User: The target is an SRPBCC domain-containing protein from a Bacteroidota bacterium, possibly just one domain of it.

Target sequence: MTKTSLQQQTTIHALPSKVWKVLTHPSYVNQHLHDDGSIVSDWTEGSSIQKVEDTDETKQLIYVGRVLETVPGMLLKFSFREGDTSIYIITTYELIVAGDGVELKMKCEGFTATQTEYLIRVQQANLLLKKIKWLAEYS

Starting design, a 92-residue minibinder: SSFEDEEEEKERLEEYKEEMEEAIKQIEKYIKQIEKELEDLKEMKKKIKDDDDEPKEKKEEKKKGLEEMIEELEKQQEELEEQIEEIRKKLQ

Where does the binder sit?

Model: It lies along a helical stretch of the target, from T116 to Y138. Binder helix 1 places Y30 against target I120 and Q124, pairs E37 with K131, and rests M44 and I48 on W134. From helix 2, K62, L66 and M69 also meet W134, while E72 pairs with K130. All structures and binding effects here are computed, not measured.

User: What happens with I48T in the first trial?

Model: Predicted binding is much weaker. Binder I48, in helix 1, packs against target W134, and with threonine the model finds no reliable binding arrangement. A smaller, more polar side chain probably covers the indole ring less well.

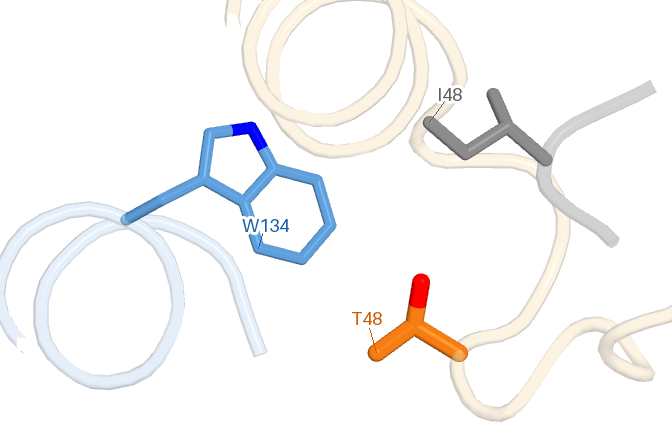
I48T beside target W134, overlaid on the earlier pose, with the old side chain gray, the new one orange and target residues blue. Dashes in these pictures mark polar contacts in a single prediction; the discussion ignores those that don't recur across predictions.

User: And Y30S+L66G?

Model: The pair comes out far behind in the prediction. Binder Y30 loses the ring that lies on target I120 and Q124, L66 loses the side chain that touches W134, and the placement becomes uncertain. Glycine may also loosen helix 2. The trial cannot apportion the damage.

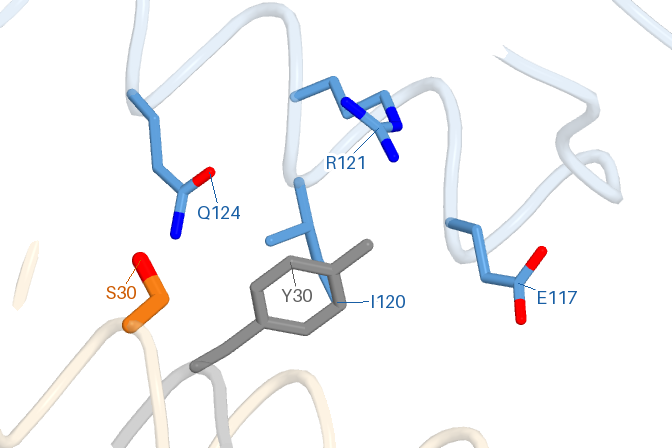
Y30S with target E117, I120, R121 and Q124.

User: What about S1N?

Model: It performs about the same in silico. Neither residue makes a lasting target contact from the binder's N-terminal loop, so the starting sequence remains the working design.

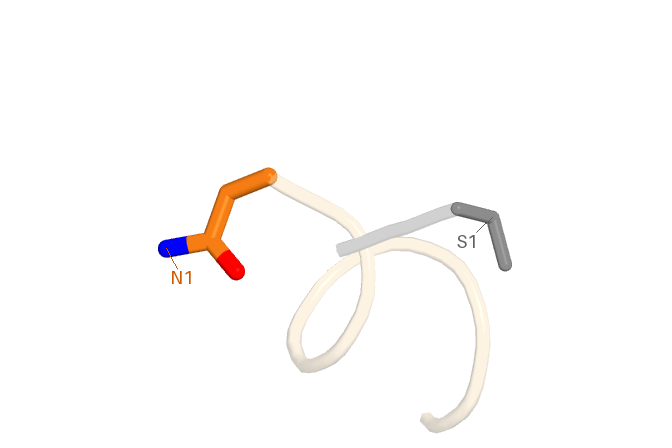
S1N, with no target residue near enough to draw.

User: How does L66M+M69Y fare?

Model: It is expected to be a much weaker binder. In helix 2, L66 touches target W134, and M69 fits against K130, K131 and W134. The variant cannot be docked with confidence. A rigid tyrosine may not fit where methionine bends, though L66M could be responsible too.

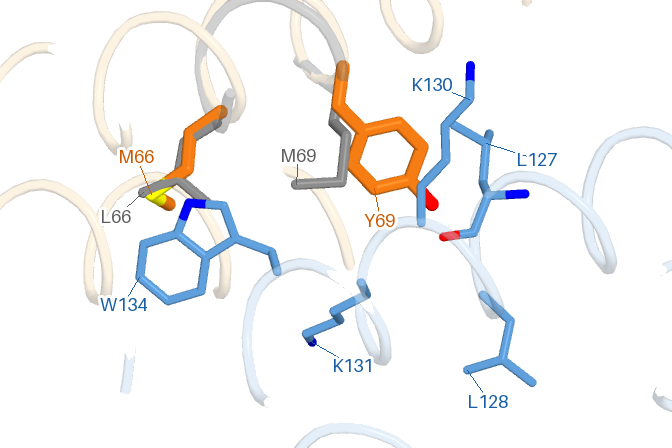
L66M+M69Y overlaid on the earlier pose, with target L127, L128, K130, K131 and W134.

User: What does K62V+L66G do?

Model: It underperforms badly in silico. Binder K62 packs along target W134 and Y138 and forms hydrogen bonds with both, each involving backbone. Valine lacks that reach and the amine, while glycine removes L66's packing on W134. No dependable pose emerges, and either mutation could be the cause.

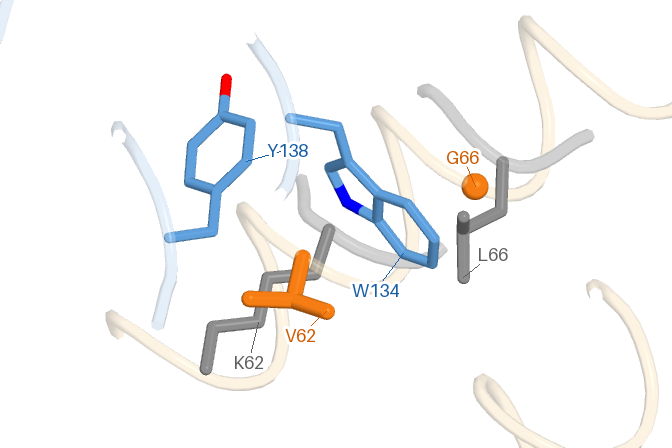
K62V+L66G with target W134 and Y138.

User: And L66W on its own?

Model: This is far inferior by the score. Leucine's contact with target W134 gives way to an unresolved binding mode. Tryptophan is hydrophobic too, so the likely problem is bulk in a space shared with neighboring binder side chains.

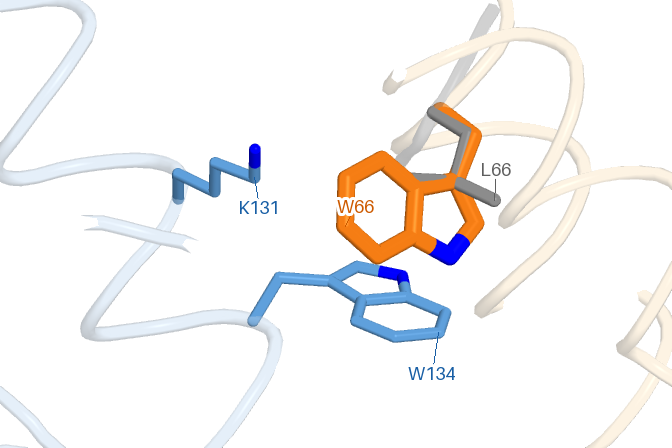
L66W overlaid on the earlier pose, with target K131 and W134.

User: What comes of Q76T?

Model: Predicted binding is essentially unchanged. Binder Q76, in helix 2, only grazes target Q123 and L127, and threonine grazes just Q123. Binder Y30 gains packing and a hydrogen bond with Q123, without a net benefit.

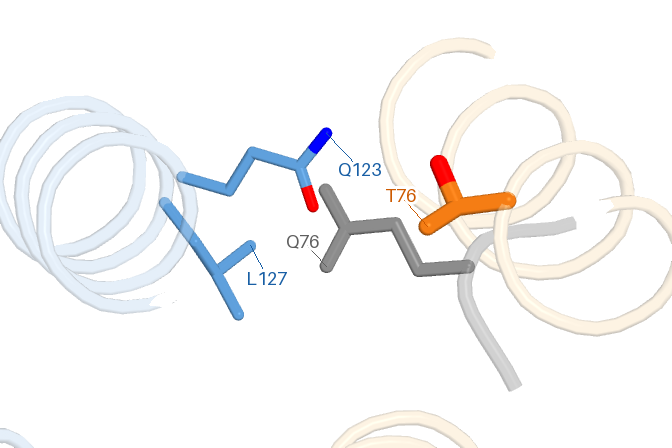
Q76T with target Q123 and L127.

User: How about D40N?

Model: It comes out level in the prediction. Binder D40, in helix 1, hydrogen-bonds to target H34, whereas asparagine merely brushes K131. Elsewhere, binder Q26 picks up packing on E117. The H34 bond seems dispensable.

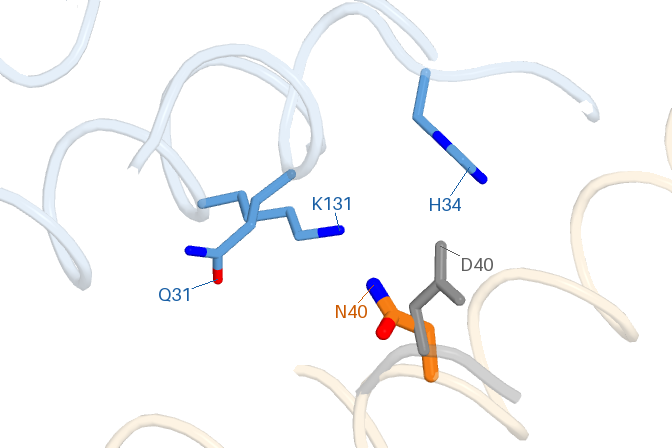
D40N with target Q31, H34 and K131.

User: And Q76N?

Model: Predicted binding is stronger, and this becomes the working design. Asparagine packs against target Q123, which glutamine hardly reaches, and the binder shifts. Its A23 and I27 now meet target T116, and Q26 hydrogen-bonds to E117, while E61 loses its hydrogen bond to Y138. The shorter amide may let this end settle more snugly. Shortening alone seems insufficient, since threonine brings no gain.

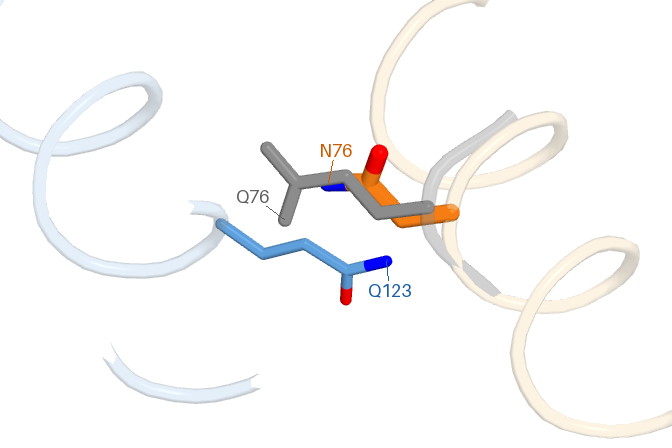
Q76N with target Q123, the earlier binder overlaid on the new pose.

User: What is the effect of E72K?

Model: It falls far behind the working design in the prediction. Binder E72 forms a salt bridge with target K130. Lysine breaks that pair, puts like charges close together and packs on L127 instead. The binder moves, regaining some starting contacts with K131 and H34 but losing its new ones with T116 and the hydrogen bond to E117. Charge reversal is the likely cause.

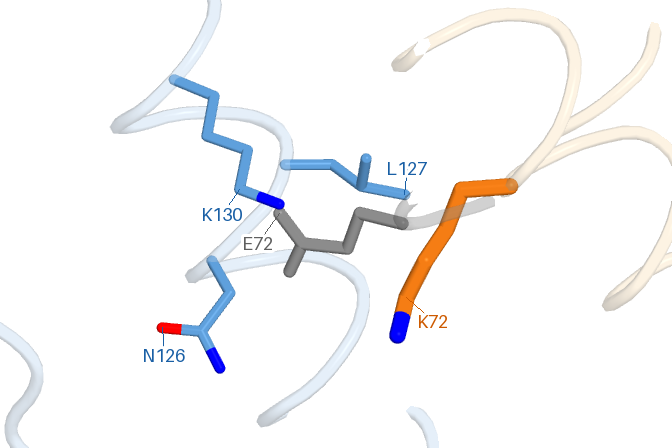
E72K with target N126, L127 and K130.

User: What about Y30F+E61G?

Model: The pair is roughly equal by the score and is not kept. Phenylalanine preserves Y30's packing on target I120, Q123 and Q124. Glycine gives up most of E61's contact with Y138, and binder I48 slips off W134. Unless the effects cancel, neither the tyrosine hydroxyl nor the E61 side chain matters much.

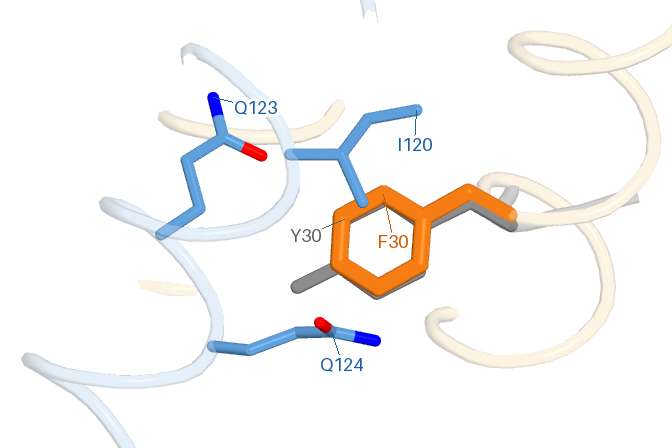
Y30F with target I120, Q123 and Q124.

User: And Y30L+L80N?

Model: Much weaker binding is predicted. Leucine at 30 still touches target I120, Q123 and Q124, while position 80, in helix 2, trades packing on Q123 for a hydrogen bond. Binder Q33 gains packing on Q124, but I27, E61 and M69 lose theirs on T116, Y138 and K131, respectively. Losing the aromatic ring, making position 80 polar, or both could unsettle the fit.

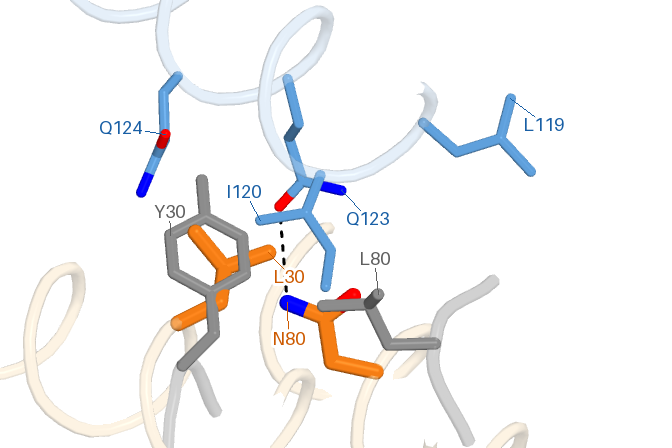
Y30L+L80N with target L119, I120, Q123 and Q124.

User: How does E72D+Q83I do?

Model: It outperforms the working design in silico and replaces it, with Q76N retained. Aspartate keeps the salt bridge to target K130 without glutamate's packing. In helix 2, Q83 rests on target L119, which isoleucine only skims. Binder E37 gains packing on L127, and A23 leaves T116. These contacts do not clearly explain the gain, and neither mutation can be credited alone.

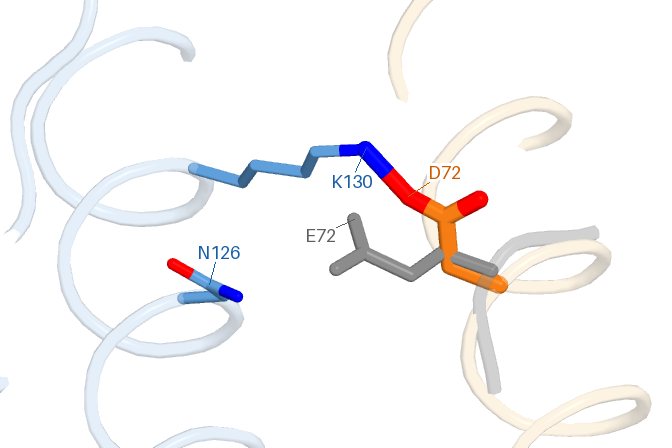
E72D with target N126 and K130.

User: What does E28Q change?

Model: Predicted binding stays about the same. This helix 1 position has no persistent target contact with either residue, so its charge appears to matter little.

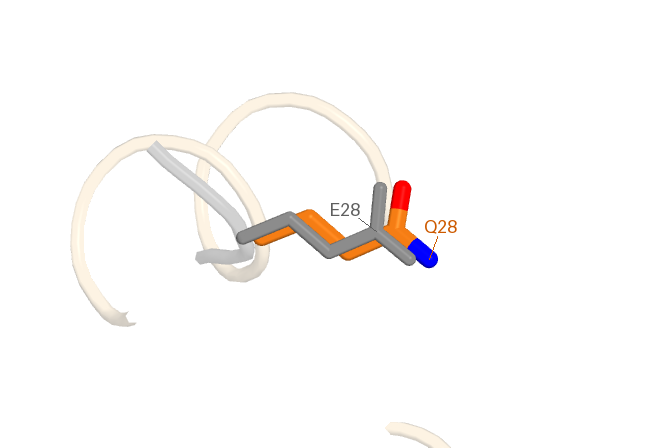
E28Q, with no target residue close enough to show.

User: And K36R?

Model: The prediction is close to a tie. The mutation keeps a positive charge on helix 1, and neither side chain steadily engages the target. The working design stands.

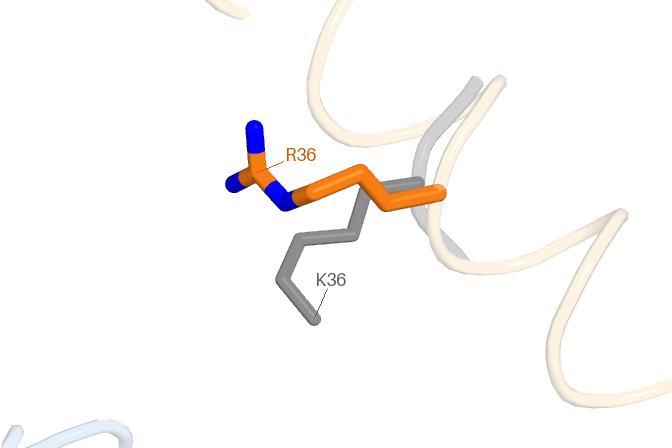
K36R, with no target residue within drawing range.

User: What happens with I48E?

Model: It is expected to be a weaker binder. Isoleucine packs on target W134, while glutamate makes only glancing contact. Together with I48T, this suggests a preference for a nonpolar side chain beside the ring, although the contacts do not explain why threonine costs more.

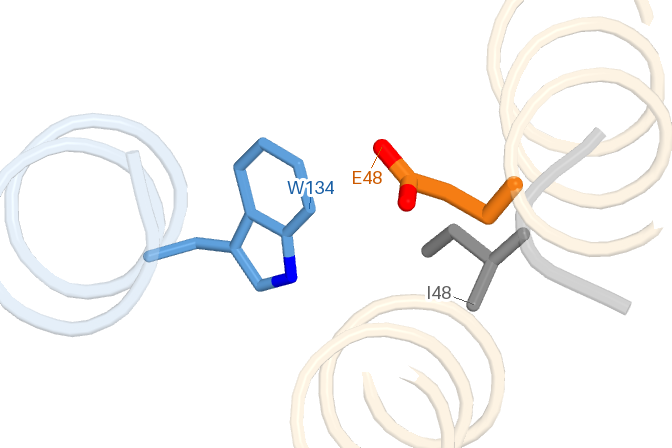
I48E with target W134.

User: How about E37Y?

Model: It is markedly inferior by the score. Binder E37 packs on target L127 and forms a salt bridge with K131, and the tyrosine variant has no trustworthy pose. Losing the charge pair, adding a bulky ring, or both may account for that.

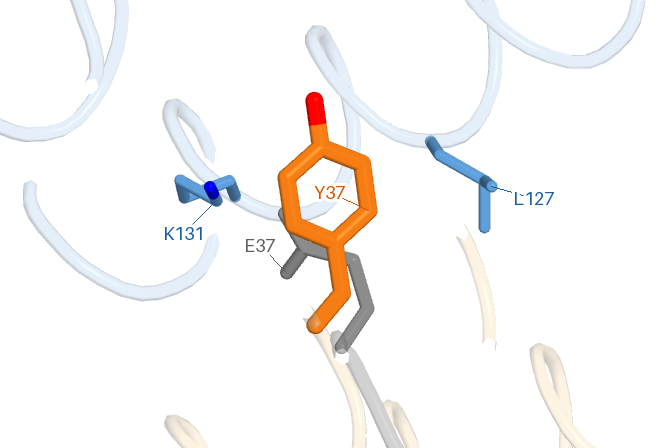
E37Y with target L127 and K131.

User: And Q26L?

Model: It performs on a par with the working design in silico and is not adopted. Leucine keeps the helix 1 packing on target E117 but cannot make glutamine's hydrogen bond, while binder A23 returns to T116. That bond appears replaceable.

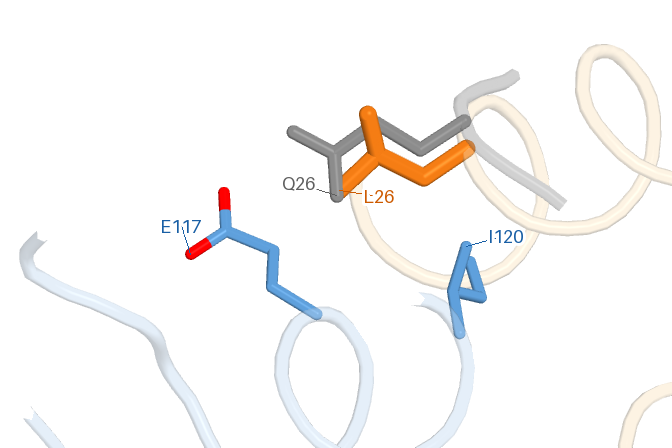
Q26L with target E117 and I120.

User: Which design is best overall?

Model: The one carrying E72D+Q76N+Q83I. Its predicted binding is much stronger than that of the starting design, and its interface is modelled with confidence.

Final sequence: SSFEDEEEEKERLEEYKEEMEEAIKQIEKYIKQIEKELEDLKEMKKKIKDDDDEPKEKKEEKKKGLEEMIEDLEKNQEELEEIIEEIRKKLQ

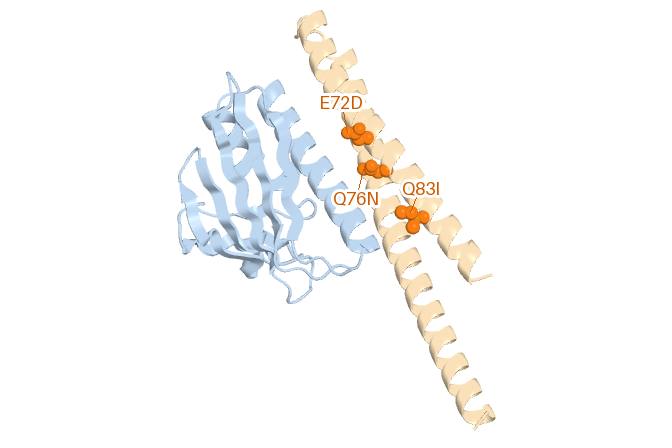
The final complex, with the target pale blue, the binder pale orange and the side chains of E72D+Q76N+Q83I as orange spheres.

User: So what does this target want from a binder?

Model: The predictions favor close, largely nonpolar packing around target W134, supplied by binder M44, I48, L66 and M69, with the long K62 also reaching Y138. Keep position 48 hydrophobic and avoid tryptophan's bulk at 66. The evidence for K62 and M69 is less direct, since they change only in pairs.

They also favor acidic partners for the target's lysines: binder E37 for K131, and aspartate or glutamate at 72 for K130, with L73 packing on L127 nearby. Avoid tyrosine at 37 and a positive charge at 72.

Toward the other end, the favored arrangement has an aromatic ring at binder position 30 over target I120, Q123 and Q124, though the evidence again comes from paired mutations. Asparagine at 76 suits Q123, and binder I27, Q33 and E79 add contacts with T116, Q124 and Q123, respectively. I83 belongs to the best design, but its own contribution is unknown. Binder positions 1, 26, 28, 36 and 40 tolerate the mutations tried, with no predicted gain.